The target was a Uri superfamily endonuclease from Euryarchaeota.

Target sequence: MKGIYCLVFQNQAATLGVGTLGEVAFREGWHLYVGSAQGPGGLRARVGRHLRLAAVRDRRPRWHVDRLLLSDAFTLMGVVCGVTDEDLECRLATAISGDSVEGFGCSDCTCVSHLFYRPDEPFTEITDAFTSIRLDPQIRKSNMGGCHLNV

Starting nanobody, numbered sequentially along the chain: QVQLVESGGGLVQAGGSLRLSCAASGSIFSIGATGWYRQAPGKQRELVAAIISGGSTDYADSVKGRFTISRGNAKNTVYLQMNSLSVEDTAVYYCAAGREGYETPDHDEDFYDYWGQGTQVTVSS

The predicted pose of the binder on its target:
Amino acid sequence: MKGIYCLVFQNQAATLGVGTLGEVAFREGWHLYVGSAQGPGGLRARVGRHLRLAAVRDRRPRWHVDRLLLSDAFTLMGVVCGVTDEDLECRLATAISGDSVEGFGCSDCTCVSHLFYRPDEPFTEITDAFTSIRLDPQIRKSNMGGCHLNV
Amino acid sequence: QVQLVESGGGLVQAGGSLRLSCAASGSIFSIGATGWYRQAPGKQRELVAAIISGGSTDYADSVKGRFTISRGNAKNTVYLQMNSLSVEDTAVYYCAAGREGYETPDHDEDFYDYWGQGTQVTVSS
């Protein structure tokens, strides 16, 4: 199933090198990352790839978010998924908005950021954002495992 | 919705050259990554070449030194120059693109959100 998703991290303060962004300082708290899974494998393949990388750490970073997935300072606390064929990644990021890591996850200037900071656990805010753009959010809170998707 | 359109395919003699183009229609492209994939009859689709917005490239071992991926001056165009073609290069070639912030090119086709319909390349002996 194609869709969009949000990875939810809890983290300690850290400074990480992030591709062309250089050294990026992360405050202690929570970070949430907005992504898209419109490729052939859909949400299952994309989210599953992120979960495997965080757990197994068997590949070098390919994406900005891989720096978080591979860092001991960040713990992947859960994933929120929404099934859609529409290109809604930037709309979800706009619906979340607020305190963000500028340029993270973006390859152009049309979106300000796909990574946001929160001092407190953000799952309810994320599900509200999905609902606000007419999606039915599916949540999984766990150290391991994939997004549970109903068709 | 973003659409990718391939062109430049066709019939070519072994040892010859072709240049494939991929153009985006719609509002997007500062593309984070663009890849060319191919699928020969009865085989799995495989990455041929990839380029990210920073200019870093990657190639399948089978095409290194013969194929070159590049960006055009128009920000919405990517090319695949194919030289020294052989019968083993016969396939449907697909353009694929992703928006994520990439550090290096990637081979996993699930990283690419947008796909073209493909263009046939046929190399005769």
């Amino acid at each position: 199933m194609k869709g969009i998703y949000c990875l939810v991290f809890q983290n300690q303060a850290a400074t990480l090198g992030v591709g062309t962004l250089g050294e990026v300082a992360f405050r202690e708290g929570w970070h949430l990352y907005v992504g898209s899974a419109q490729g052939p494998g859909g949400l299952r393949a994309r989210v599953g790839r992120h979960l495997r990388l965080a757990a197994v750490r068997d590949r070098r970073p390919r994406w900005h978010v891989d720096r978080l997935l591979l860092s001991d300072a960040f713990t992947l606390m859960g994933v929120v998924c929404g099934v859609t064929d529409e290109d809604l990644e930037c709309r979800l990021a706009t619906a979340i908005s607020g305190d963000s890591v500028e340029g993270f996850g973006c390859s152009d200037c049309t979106c300000v950021s796909h990574l946001f900071y929160r001092p407190d656990e953000p799952f309810t805010e994320i599900t509200d954002a999905f609902t606000s753009i007419r999606l039915d959010p599916q949540i999984r809170k766990s150290n391991m495992g994939g997004c549970h998707l109903n068709v | 919705q973003v659409q990718l359109v391939e062109s430049g395919g066709g019939l070519v003699q072994a040892g010859g050259s072709l240049r494939l183009s991929c153009a985006a229609s719609g509002s997007i492209f500062s593309i984070g990554a663009t890849g060319w994939y191919r699928q020969a009859p009865g085989k799995q689709r495989e990455l041929v070449a990839a380029i990210i917005s920073g200019g870093s490239t990657d190639y399948a071992d089978s095409v290194k030194g013969r194929f070159t991926i590049s960006r055009g001056n128009a920000k919405n165009t990517v090319y695949l120059q194919m030289n020294s073609l052989s019968v083993e290069d016969t396939a449907v070639y697909y353009c694929a693109a992703g928006r994520e912030g990439y550090e290096t090119p990637d081979h996993d086709e699930d990283f690419y959100d947008y796909w073209g319909q493909g263009t046939q390349v046929t190399v005769s002996s």

All structures and binding outcomes described here were computed, not measured.

When Asp106Lys/Phe111Trp was introduced into the binder's CDR3, predicted binding weakened sharply. In the starting design, which remained the template, Asp106 formed a salt bridge with target Arg62, and Phe111 lay against target Arg49, Arg62 and Trp63. The candidate could not be placed reliably. Repulsion between lysine and arginine was plausible, but inseparable from the effect of the larger ring.

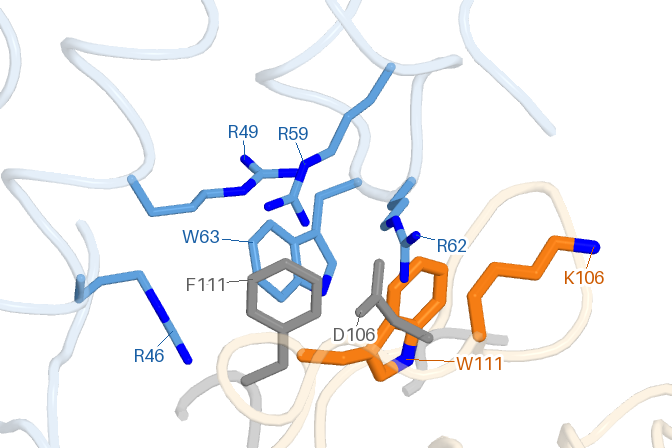
Asp106Lys/Phe111Trp, with old side chains in gray, new ones in orange, and target residues including Arg49, Arg62 and Trp63 in blue. Throughout, dashed lines are the polar contacts of just the one model drawn; the discussion ignores those that don't recur across predictions.

As a result of Phe111Asp/Asp113Tyr, predicted affinity decreased. No dependable complex emerged, but the pair removed both the aromatic packing of binder Phe111 and the carboxylate that linked binder Asp113 to target Arg46.

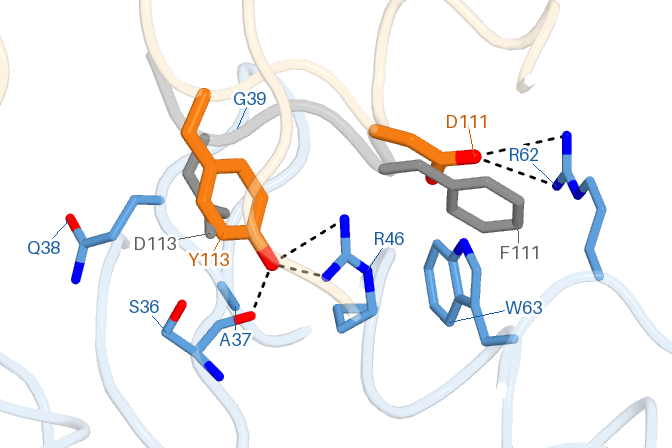
Phe111Asp/Asp113Tyr near target Gln38, Arg46, Arg62 and Trp63.

The Asp110Tyr/Asp113Trp candidate was predicted to bind far less strongly than the template. The binder aspartates had hydrogen-bonded to the target backbone at Gly41 and Gln38, respectively, and both had contacted target Arg46. Bulky rings probably suited this polar patch poorly, although their placement was uncertain.

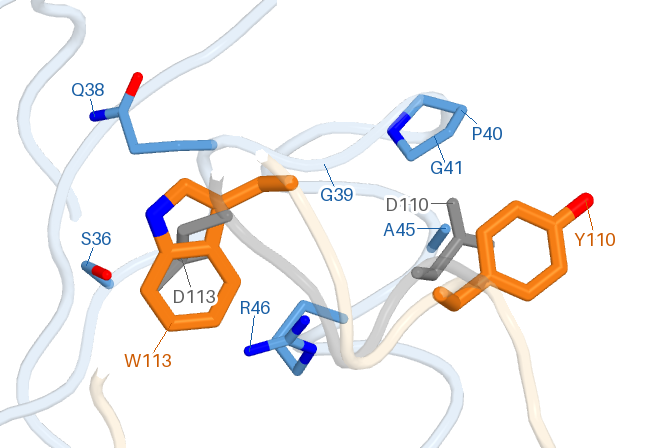
Asp110Tyr/Asp113Trp near target Gln38, Gly41 and Arg46.

When Glu103Leu was introduced into CDR3, predicted binding improved greatly. The glutamate had made a salt bridge with target Arg67 and a hydrogen bond to the backbone of target Gly19. Leucine gave these up, kept the main-chain bond with target Arg62, and nestled among target Val18, Pro61, Arg62, Trp63, His64 and Arg67. Broader nonpolar packing apparently outweighed the polar losses, which included hydrogen bonds from binder Asp110, Asp113 and Tyr114. This candidate became the template.

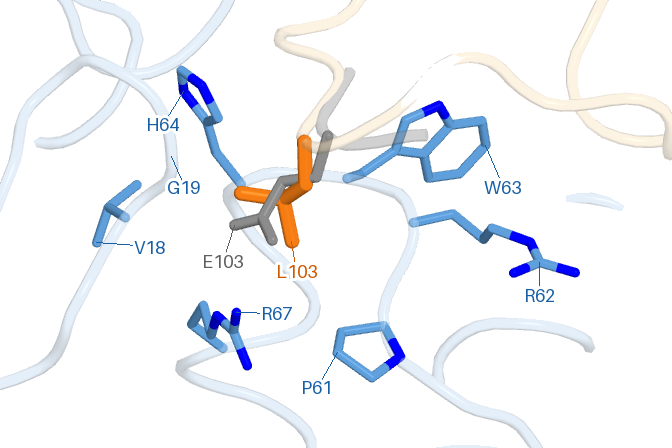
Glu103Leu among target Val18, Pro61, Arg62, Trp63, His64 and Arg67.

With Ala33Val/Gly54Ser, computed affinity fell steeply. Binder position 33, in CDR1, made no lasting target contact before or after, while Ser54, in CDR2, gained only a glancing contact with target Thr20. The contacts did not explain the decline.

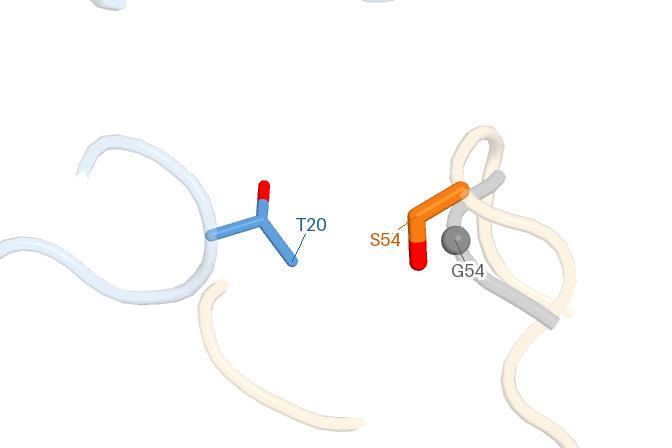
Gly54Ser beside target Thr20.

The Gly101Asn/Leu103His candidate was expected to bind much more weakly than the template. Binder Asn101 rested against target His64 without the main-chain hydrogen bond that glycine had made. Binder His103 retained the backbone bond with target Arg62 but lost leucine's extensive packing. Either loss could have been responsible, and hydrogen bonds gained elsewhere did not compensate.

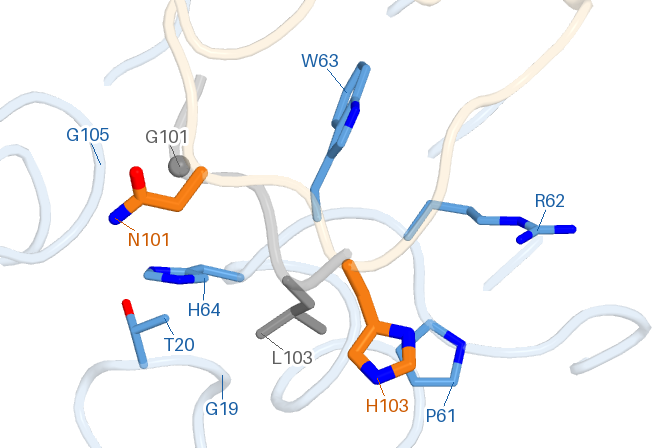
Gly101Asn/Leu103His near target Arg62, Trp63, His64 and Gly105.

When Leu103Tyr/Asp106Tyr was introduced, modelled binding weakened severely, and no trustworthy binding geometry was found. Tyrosine may have been too large for the site occupied by binder Leu103, and at position 106 it could not reproduce the salt bridge with target Arg62.

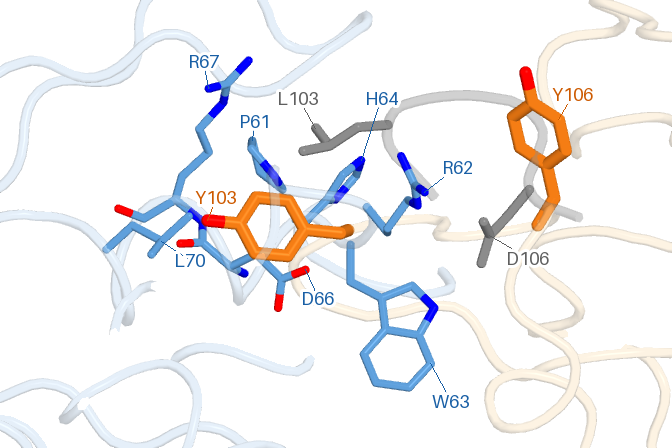
Leu103Tyr/Asp106Tyr laid onto the template's pose, near target Arg62, His64 and Arg67.

Following Thr104Glu, predicted affinity held about level. Threonine at this CDR3 position had only grazed target Arg62, whereas glutamate formed a salt bridge with it. The cost of stripping water from the charges may have offset their attraction. The template was unchanged.

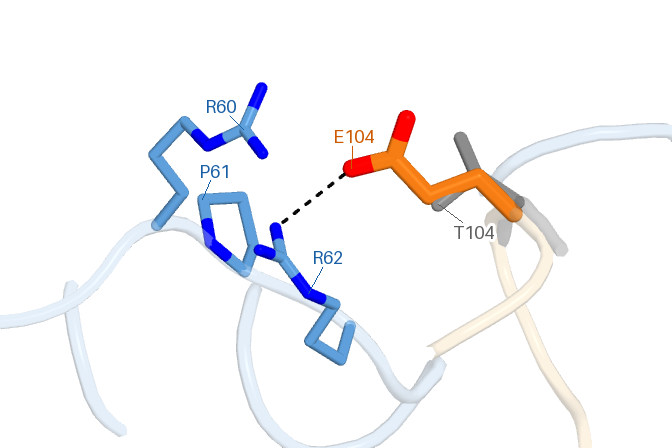
Thr104Glu beside target Arg60, Pro61 and Arg62.

The Arg99Tyr/Asp106Tyr candidate was predicted to bind far less strongly than the template. The pair eliminated the salt bridges from binder Arg99 to target Asp87 and from binder Asp106 to target Arg62. With the complex poorly defined, this candidate alone could not show which change mattered.

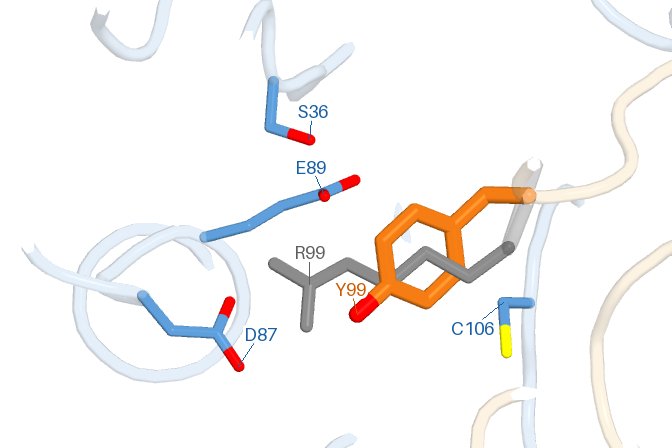
Arg99Tyr laid onto the template's pose, near target Ser36, Asp87 and Glu89.

When Leu103Ser/Tyr114Leu was introduced, predicted binding deteriorated markedly. In the template, Leu103 filled the site beside target Val18 and Trp63, and Tyr114 leaned on target Gln38. The new arrangement was unresolved. Serine was probably too small and polar to replace leucine, though losing the tyrosine may also have contributed.

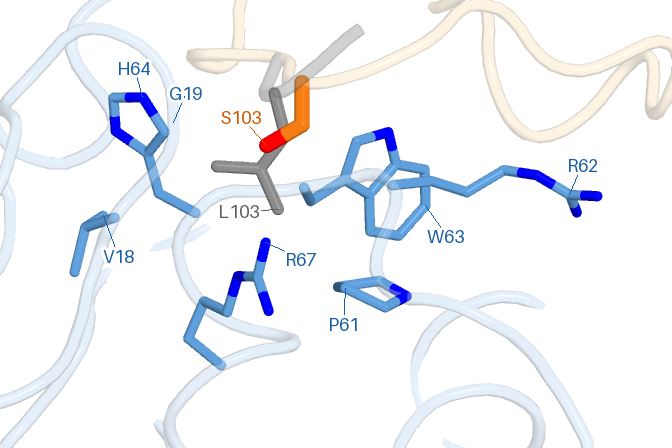
Leu103Ser among target Val18, Pro61, Trp63 and Arg67.

As a result of Asp106Ile/Asp110Phe, computed affinity dropped greatly. Binder Asp106 had paired with target Arg62, while binder Asp110 only brushed target Arg46 in this template. The candidate had no reliable orientation, but replacing acids with hydrophobic groups presumably reduced complementarity to this basic surface.

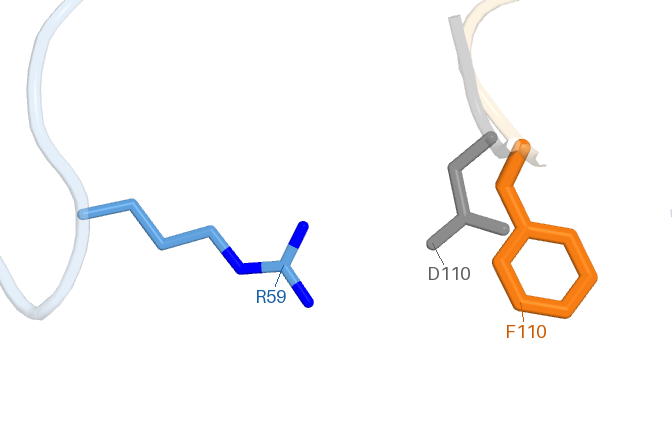
Asp110Phe laid onto the template's pose, near target Arg59.

The Ser30Ala/Tyr102Thr candidate was expected to bind less strongly than the template. In CDR1, alanine lost serine's hydrogen bond to target Asp108 and made no persistent contact. In CDR3, threonine still touched target Trp63, as tyrosine had. The missing bond or the smaller packing surface could have accounted for the decrease.

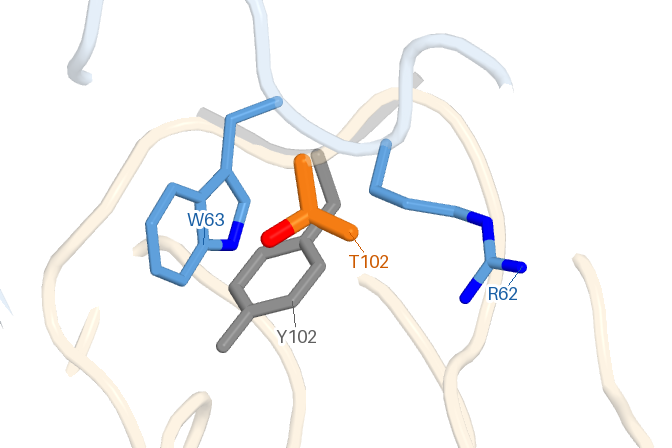
Tyr102Thr beside target Arg62 and Trp63.

When Arg99Tyr/Thr104Glu was introduced, predicted binding improved. Binder position 99 exchanged its salt bridge with target Asp87 for light contact with target Gly105 and Ser107. Binder Glu104, replacing a marginal threonine contact, formed salt bridges with target Arg60 and Arg62 and a main-chain bond with the latter. Elsewhere, binder Phe29 gained packing against target Thr110, and binder Glu100 gained a bond to the backbone of target Ser36 while losing its salt bridge with target Arg46. Since Thr104Glu alone had been neutral, Tyr99 seemed to help, by itself or jointly with the glutamate, perhaps by letting the loop resettle. Both substitutions entered the template.

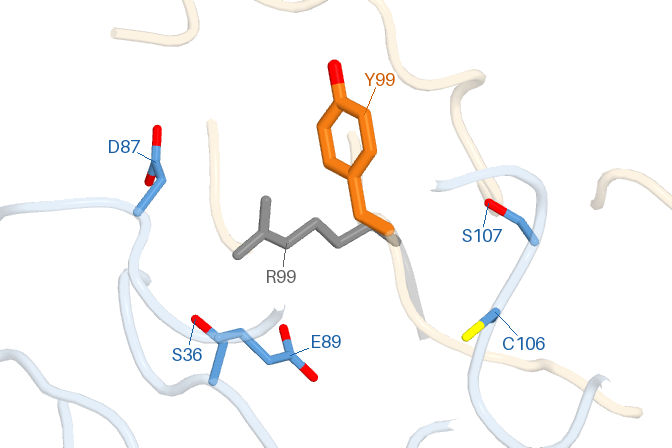
Arg99Tyr near target Ser36, Asp87, Glu89 and Ser107.

With Ala33Val, predicted affinity stayed about the same. Neither side chain engaged the target steadily, although nearby binder Phe29 lost its contact with target Thr110. This pointed to Gly54Ser as the likelier cause of the decline with Ala33Val/Gly54Ser, albeit on a different template. Valine was not retained.

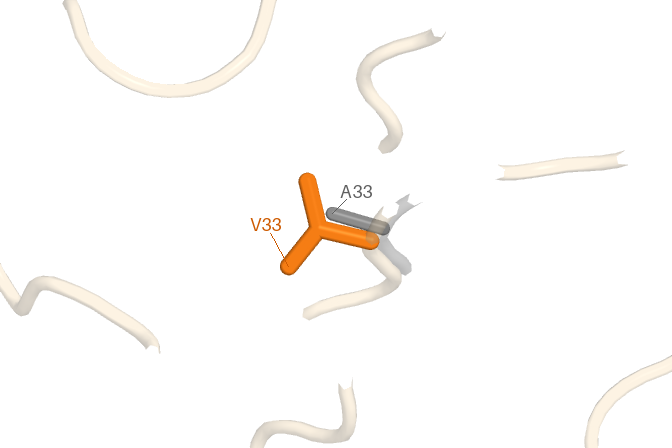
Ala33Val, with no target residue close enough to be drawn.

The Ile31Thr/Tyr102Trp candidate was predicted to bind much less strongly than the template. Binder Trp102 preserved tyrosine's contact with target Trp63. In CDR1, Ile31 had skimmed target Ser107, whereas Thr31 pressed against target Asp108, and neighbouring binder Ser30 lost its contacts with both. Binder Glu100 also lost its bond to target Ser36. A displaced CDR1 or crowding by the larger ring were both possible explanations.

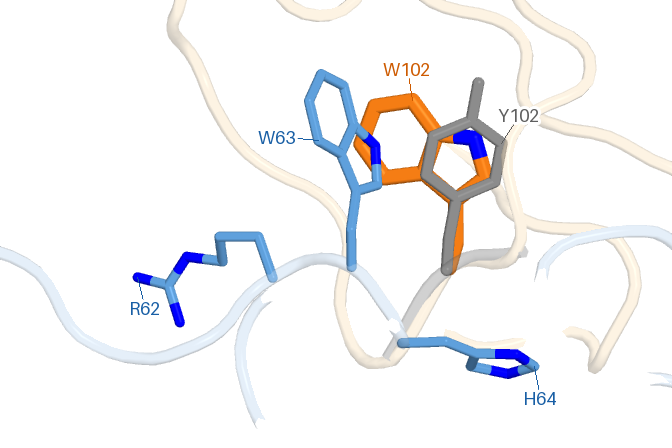
Tyr102Trp beside target Arg62, Trp63 and His64.

The best design overall carried Arg99Tyr/Glu103Leu/Thr104Glu. Its interface was modelled with confidence, and its predicted binding was far stronger than that of the starting nanobody.

Final sequence: QVQLVESGGGLVQAGGSLRLSCAASGSIFSIGATGWYRQAPGKQRELVAAIISGGSTDYADSVKGRFTISRGNAKNTVYLQMNSLSVEDTAVYYCAAGYEGYLEPDHDEDFYDYWGQGTQVTVSS

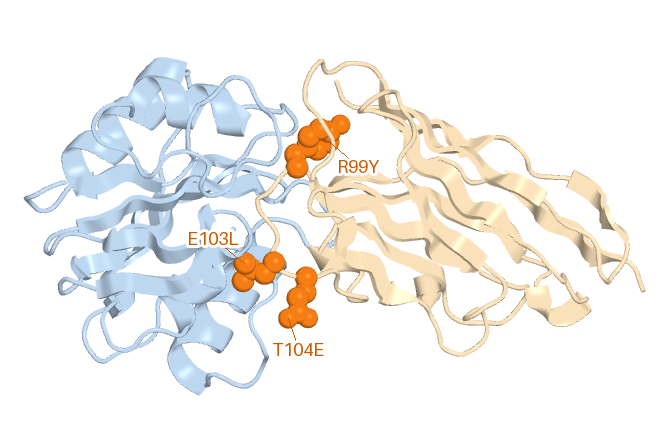
The final complex, with the target in pale blue, the binder in pale orange, and the Arg99Tyr/Glu103Leu/Thr104Glu side chains as orange spheres.

Overall, the predictions favored a CDR3 with a nonpolar anchor flanked by acids. The clearest preference was for leucine at binder position 103, against target Val18, Pro61 to His64, and Arg67. Binder Gly101 supplied backbone hydrogen bonds, while binder Glu100, Tyr102 and Phe111 gathered around target Trp63. Binder Glu104 and Asp106 paired with target Arg62, and binder Asp110 and Asp113 with target Arg46. Tyrosine was favored at binder position 99 alongside Glu104, and binder Ser30 tied CDR1 to target Ser107 and Asp108.

The predictions disfavored removing the acids at binder positions 106, 110 and 113, replacing Leu103 with polar or aromatic residues, and altering binder Ser30, Ile31, Gly54, Gly101, Tyr102 or Phe111, although all of this evidence came from paired substitutions. Salt bridges alone were a poor guide, since each step that improved predicted binding gave one up at a substituted position.